The starting design was a 119-residue nanobody against a 4'-phosphopantetheinyl transferase domain-containing protein from Streptomyces sp. CdTB01. All structures here were computed, so every binding outcome is a prediction rather than a measurement.

Target: MAARRALRGLLAARFPEAQDADVVYSQHGRPALAGRPDIGISVSHEGDAVAACAALGHAVGLDVQHPPPSVTDSLLRRCARGRAEALRRLPERLRAREFAWLWTVQEACVKAAGTGLAGRPWAIDVPLPALRGTWGPHHWVTLRGRTTVPLSVAYTPLPDRPRVPEST

Starting design: QVKLQESGGGLVQPGGSLRLSCASSVPPVMFNRVGWYRQAPGKQRELVAGIDKFGTTNYADSVKGRFTISRDDAKNTVFLQMNSLTTEDTAVYYCNALRIYQLLGYNYWGQGTQVTVSS

Folding the sequences together gives this model.
């Protein structure tokens, strides 16, 4: 409910001609605007945190994640893989916070790709500190310094986008 | 494709113990929660125990103190240790995983494993 309301508010402000378009879903759960496949959308909610994004001409993914109360060594090995040692050296609270940044990047990338769990988000390599980078054709960026709850975005241009007529 | 495979069911005498396993094709932390449900003949399926992605657990009142849910992220497996079993625990036990993804909730179910407690 709150995530859908956030999306509608964003659409009213940035894409008013699409603000009432129906939201439809792929088999992997990626949302899309009926009649406007050229506008990529993504939503995320986790606990009390809610976020939405939209971008013309792009597939997008967005994820928000409160730092977990703790991060076990086995969780680091499973989801942070080659970065697990760097995370382990951090004090526990900083470790949990950096893990949340890593996680939001992994989830955002898979959302932008539209693959769901088949995209194996746990296997995506995220350099630390997580600032910005790429995964295949996707660019990702953390909103570090911009949000109190870890929030990251991933995107890639949609194929075959027609050139927008220019005005002088 | 998410797959959940239960094991560890069987026949046990009252007072005995069993350990159920739910092997997951994806790391269980990717789910908002993983839980065990049971269904006895003629009854509705009921929650037995659950564990969320951060390790917080919950239990049905009828099993508190006797059953323990745990997660091993290295093995992609969720366990249910069942102690002090009674005939009222006889049921098919199902593993369930819930993933909330964008605007949708997805429930994944295993095939179930029979637990029979009898003299």
């Amino acid at each position: 409910m709150a995530a859908r309301r956030a999306l509608r508010g964003l659409l009213a402000a940035r894409f008013p001609e699409a603000q009432d378009a129906d939201v439809v879903y792929s088999q992997h759960g990626r949302p899309a605007l009926a009649g406007r496949p050229d506008i990529g959308i993504s939503v995320s909610h986790e606990g009390d945190a809610v976020a939405a994004c939209a971008a013309l001409g792009h597939a997008v993914g967005l994820d928000v994640q409160h730092p977990p109360p703790s991060v076990t060594d086995s969780l680091l090995r499973r989801c942070a893989r080659g970065r697990a040692e760097a995370l382990r050296r951090l004090p526990e609270r900083l470790r949990a916070r950096e893990f949340a940044w890593l996680w939001t990047v992994q989830e955002a990338c898979v959302k932008a790709a539209g693959t769901g769990l088949a995209g194996r988000p746990w296997a995506i390599d995220v350099p630390l500190p997580a600032l910005r980078g790429t995964w295949g054709p996707h660019h990702w960026v953390t909103l570090r310094g911009r949000t109190t709850v870890p929030l990251s975005v991933a995107y890639t241009p949609l194929p075959d986008r027609p050139r927008v007529p220019e005005s002088t | 494709q998410v797959k959940l495979q239960e094991s560890g069911g069987g026949l046990v005498q009252p007072g005995g113990s069993l350990r159920l396993s739910c092997a997951s094709s994806v790391p269980p932390v990717m789910f908002n929660r993983v839980g065990w449900y049971r269904q006895a003949p003629g009854k509705q399926r009921e929650l037995v125990a659950g564990i969320d992605k951060f390790g917080t657990t919950n239990y049905a009142d009828s099993v508190k103190g006797r059953f323990t849910i745990s997660r091993d992220d290295a093995k992609n497996t969720v366990f249910l240790q069942m102690n002090s079993l009674t005939t009222e625990d006889t049921a098919v036990y199902y593993c369930n995983a819930l993933r909330i993804y964008q605007l949708l909730g997805y429930n994944y179910w295993g095939q179930g494993t029979q637990v029979t407690v009898s003299s």

Numbering runs sequentially along each chain, not by an antibody scheme. The binder's CDR1 lay on a hydrophobic patch formed by target Leu75, Trp103, Leu117, Pro121 and Trp122. CDR2 met target Gln65, Pro68 and Pro69, and the framework touched target Ser74 and Arg78. CDR3 stretched from target Glu107 past Ser42 and Val43 to Tyr25.

I'd call Leu103Asn with Leu104Phe a heavy loser for predicted binding. Binder Leu103 had nestled against target Ala3, Arg4, Tyr25 and Val43, whereas asparagine only grazed Val43. Phenylalanine at 104 kept the contact with target Tyr25. Lost hydrophobic packing at 103 seemed the likely cause, though the changes were not separated.

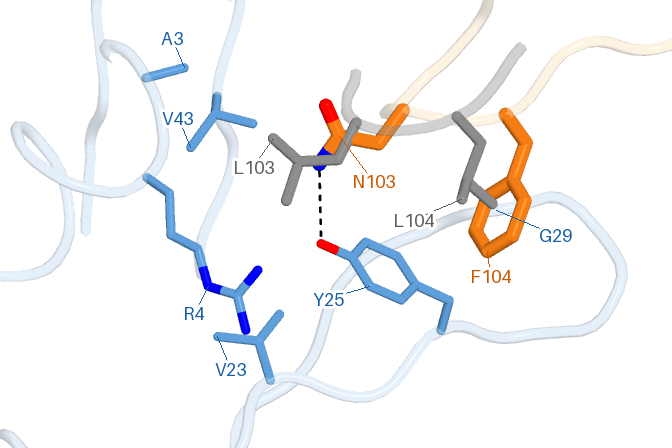
Leu103Asn and Leu104Phe near target Ala3, Arg4, Tyr25 and Val43, with old side chains gray, new ones orange and target residues blue. Here and below, any dashes link polar atoms that lie close in one sampled model; some don't hold up in repeat predictions, and the text doesn't count them.

The predicted effect of Lys53Asn with Arg99Tyr on binding was severely detrimental. Binder Lys53 had hydrogen-bonded to target Gln65, while binder Arg99 had formed a salt bridge with target Glu107 and leaned on Leu117. The mutant gave up both positive charges and could not be placed reliably on the target.

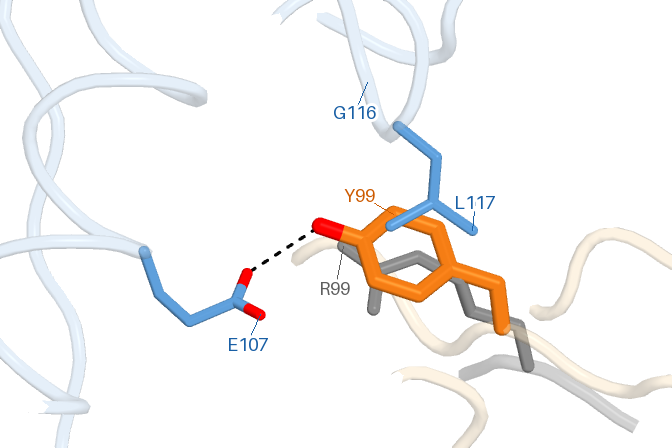
Arg99Tyr beside target Glu107, Gly116 and Leu117.

When Arg99Glu was introduced, the computed verdict for binding was major impairment. No dependable pose emerged, plausibly because a carboxylate would repel target Glu107 where arginine had paired with it.

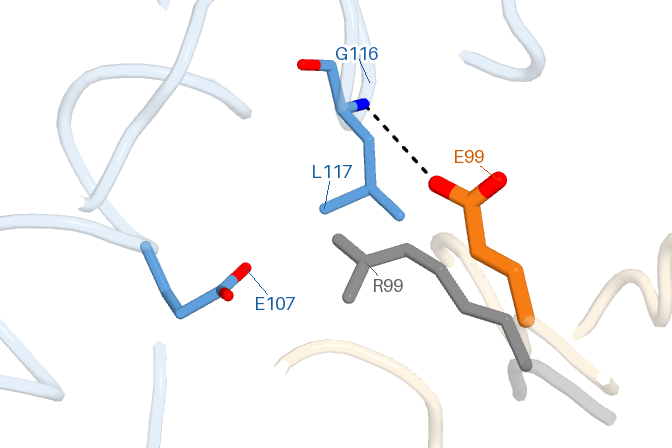
Arg99Glu beside target Glu107, Gly116 and Leu117.

Per the model, Leu104Pro probably impaired recognition of the target. Proline still touched target Tyr25, but binder Leu103 lost its packing against target Arg4 and Tyr25. The rigid ring may have reshaped the loop, at a cost that new hydrogen bonds from binder Tyr101 and the Leu103 backbone did not repay.

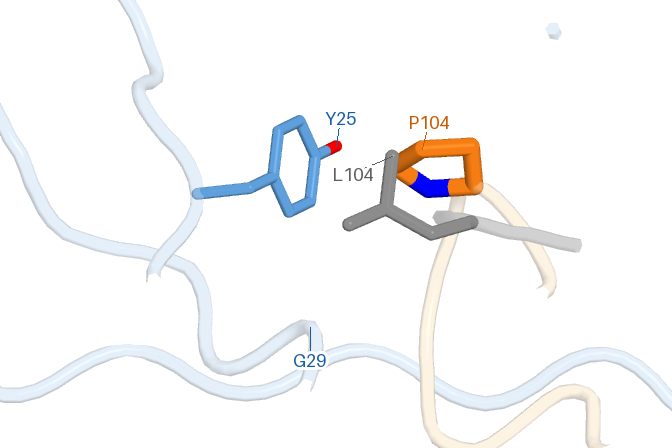
Leu104Pro with target Tyr25 and Gly29.

I'd rate Pro27Tyr with Leu104Phe a big loser for predicted binding. Binder Pro27 had rested on target Arg78 and Trp122, and binder Leu104 on target Tyr25. With bulkier rings at both positions, the mutant had no trustworthy pose to show which was responsible.

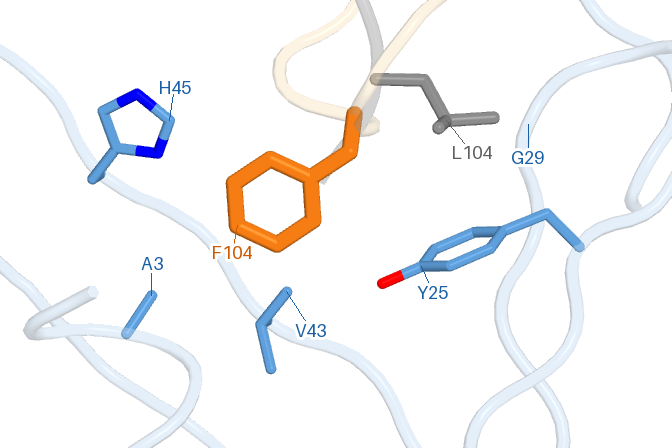
Leu104Phe among target Ala3, Tyr25, Val43 and His45.

The modeled effect of Pro27Ile with Tyr101Met on binding was strongly detrimental. Besides the proline, this removed the aromatic ring that had lain against target Gly29, Lys111 and Gly116. Placement was again uncertain, and either loss could have mattered.

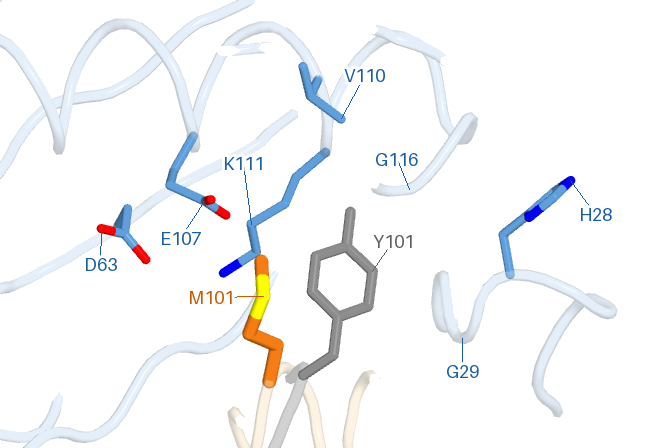
Tyr101Met among target Gly29, Val110, Lys111 and Gly116.

With Gln102Glu and Tyr106Phe introduced, the predicted verdict for binding was improvement. Glutamate kept glutamine's hydrogen bonds to target Ser42 and the Val43 backbone, stayed against Pro31 and Lys111, and added packing with Ser42. Its charge may have suited those donors and the nearby lysine. Binder residue 106 only skimmed the target before and after, but neither change was tested alone. This mutant replaced the starting design as the current lead.

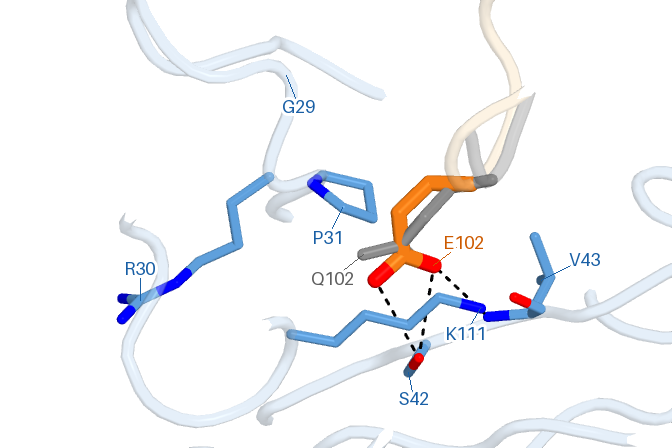
Gln102Glu among target Pro31, Ser42, Val43 and Lys111.

Per the model, Phe54Leu probably left recognition of the target intact. Phenylalanine had covered target Gln65, Pro68 and Pro69, while leucine reached only Pro68. Hydrogen bonds from binder Lys53 to target Gln65 and from the framework backbone to target Arg78 also disappeared, suggesting that they contributed little. The change was not kept.

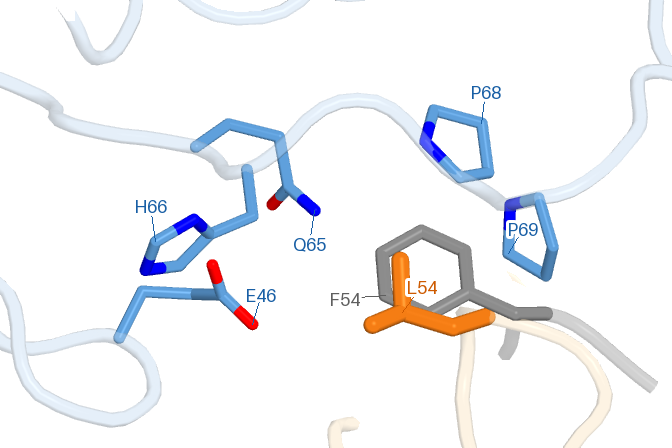
Phe54Leu beside target Gln65, Pro68 and Pro69.

I'd call Lys53Asn on its own a severe loser for predicted binding. Asparagine lost the hydrogen bond to target Gln65 and merely brushed Trp103, and the framework backbone let go of target Arg78. Phe54Leu had shed the same bonds harmlessly, so lysine's charge or length was more likely what counted.

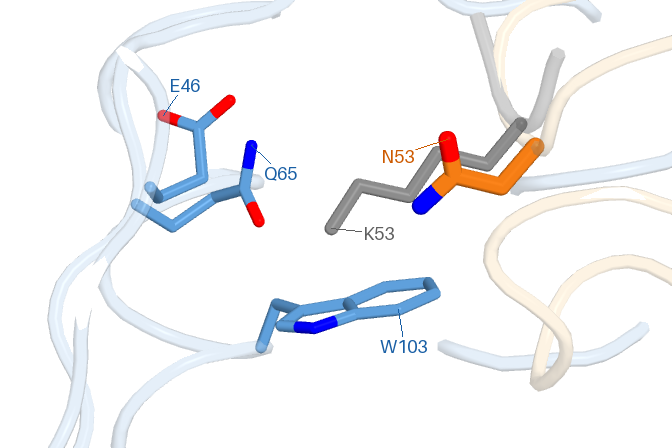
Lys53Asn near target Glu46, Gln65 and Trp103.

The computed effect of Val29Leu on binding was detrimental. Leucine retained valine's contacts with target Leu75 and Trp103 and also reached Arg78 and Cys79. These gains did not explain the decline, although the larger side chain may have crowded the site.

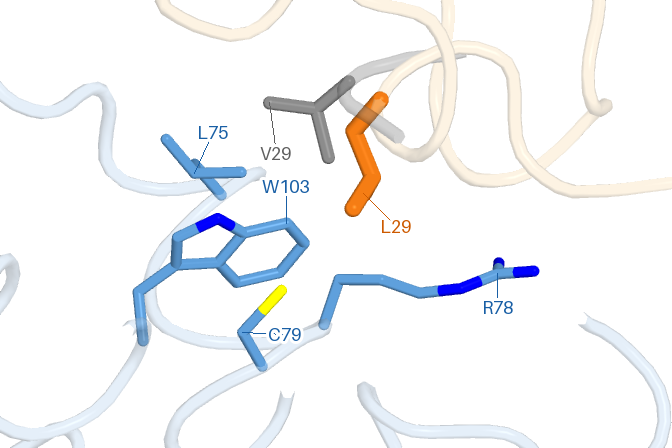
Val29Leu among target Leu75, Arg78, Cys79 and Trp103.

When Leu104Met was introduced, the predicted verdict for binding was essentially no difference. Methionine lay against target Tyr25 as leucine had, and new framework hydrogen bonds to target Ser74 brought no evident benefit. The current lead kept its leucine.

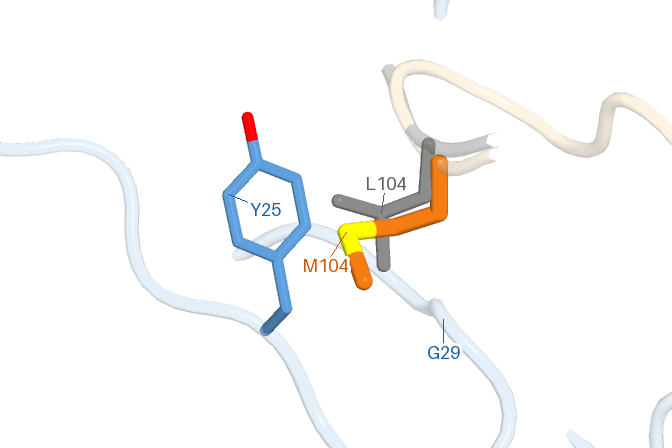
Leu104Met with target Tyr25 and Gly29.

Per the model, Val29Asn with Leu104Phe probably impaired recognition badly. The mutant had no reliable pose. A polar amide would be a poor match for target Leu75 and Trp103, where valine had sat, but the phenylalanine could have shared the blame.

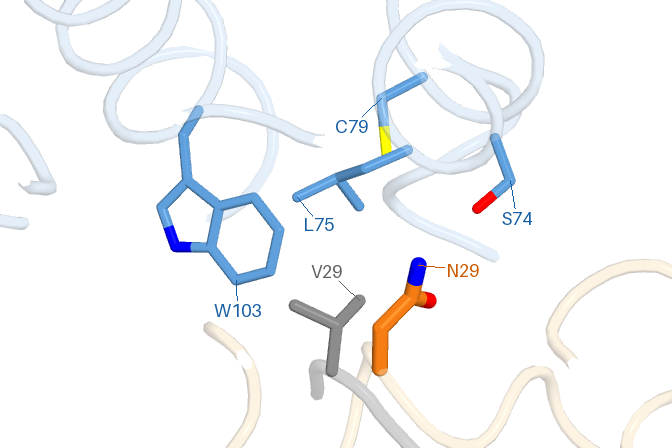
Val29Asn near target Ser74, Leu75, Cys79 and Trp103.

I'd call Ile100Lys a winner for predicted binding. Neither side chain at this CDR3 position touched the target consistently, so contacts did not account for the gain. Lysine may simply have been better suited to facing solvent. The change joined Gln102Glu and Tyr106Phe in the current lead.

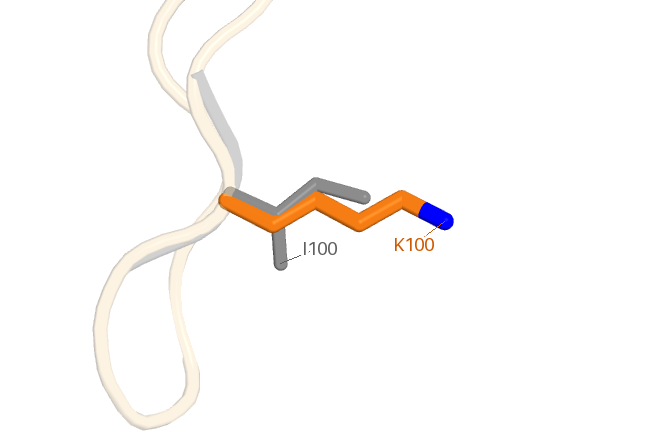
Ile100Lys, with no target residue close enough to draw.

The predicted effect of Pro27Leu with Phe54Tyr on binding was highly detrimental. The pose shifted, taking binder residue 27 from target Arg78 and Trp122 to Leu117. At 54, contacts with target Gln65 and Pro68 gave way to packing with Pro69 and a hydrogen bond to Glu46. Binder Val29 and Met30 both left target Trp103, and a new salt bridge from binder Lys53 to target Glu46 apparently could not compensate.

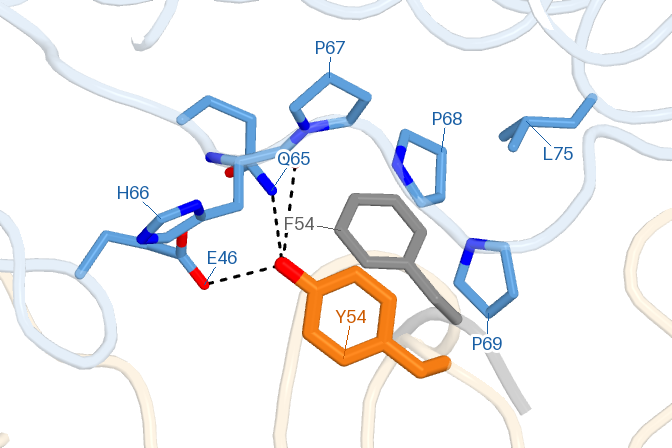
Phe54Tyr among target Glu46, Gln65, Pro68 and Pro69.

With Glu102Tyr introduced, the modeled verdict for binding was impairment. Tyrosine spread over target Gly29, Arg30, Pro31, Val43 and Lys111 and hydrogen-bonded to the Lys111 backbone, but gave up glutamate's bonds to Ser42 and the Val43 backbone. Binder Tyr101 and Leu103 also lost some packing. The site seemed to prefer a slimmer hydrogen-bond acceptor.

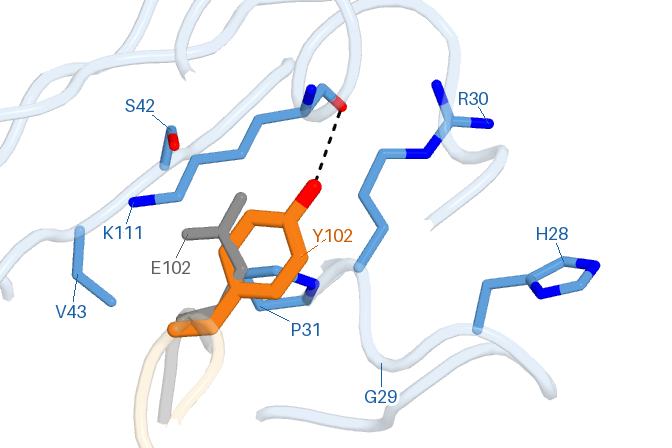
Glu102Tyr among target Pro31, Ser42, Val43 and Lys111.

Per the model, Asp52Lys probably enhanced recognition of the target. Neither residue held a lasting target contact, but neighboring binder Lys53 traded its hydrogen bond with target Gln65 for packing against Trp103. The benefit may have been indirect, through loop shape or overall charge. The change was carried into the current lead.

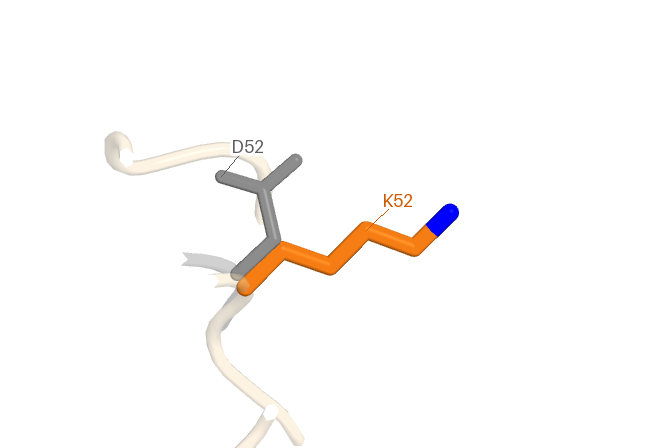
Asp52Lys, with no target residue near enough to show.

The best design combined Asp52Lys, Ile100Lys, Gln102Glu and Tyr106Phe. It had a confidently modeled interface and was predicted to bind far better than the start.

Final design: QVKLQESGGGLVQPGGSLRLSCASSVPPVMFNRVGWYRQAPGKQRELVAGIKKFGTTNYADSVKGRFTISRDDAKNTVFLQMNSLTTEDTAVYYCNALRKYELLGFNYWGQGTQVTVSS

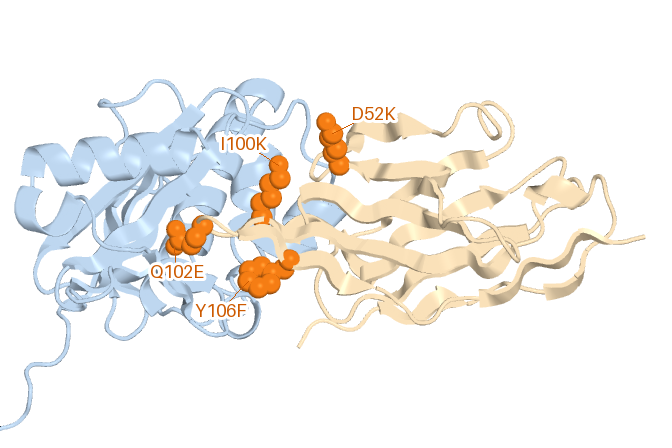
The whole final complex, with the target pale blue, the binder pale orange and the changed side chains as orange spheres.

In CDR3, the predictions favored a positive Arg99 facing target Glu107, an acceptor such as Glu102 for target Ser42 and the Val43 backbone, and a hydrophobic Leu103 between target Tyr25 and Val43. Leucine or methionine served at binder position 104. In CDR1, they favored compact Val29 against target Leu75 and Trp103, with binder Pro27 and the untested Val26 and Met30 covering target Trp122. The case for keeping binder Pro27, Tyr101 and Leu103 rested on paired changes and was less certain.

In CDR2, the predictions favored a long, positive Lys53 and accepted phenylalanine or leucine at 54. Lysine also helped at binder positions 52 and 100, outside the direct contacts. They disfavored an acid at 99, asparagine at 53, proline at 104, and extra bulk at 29 or 102, even where the larger side chain touched more of the target.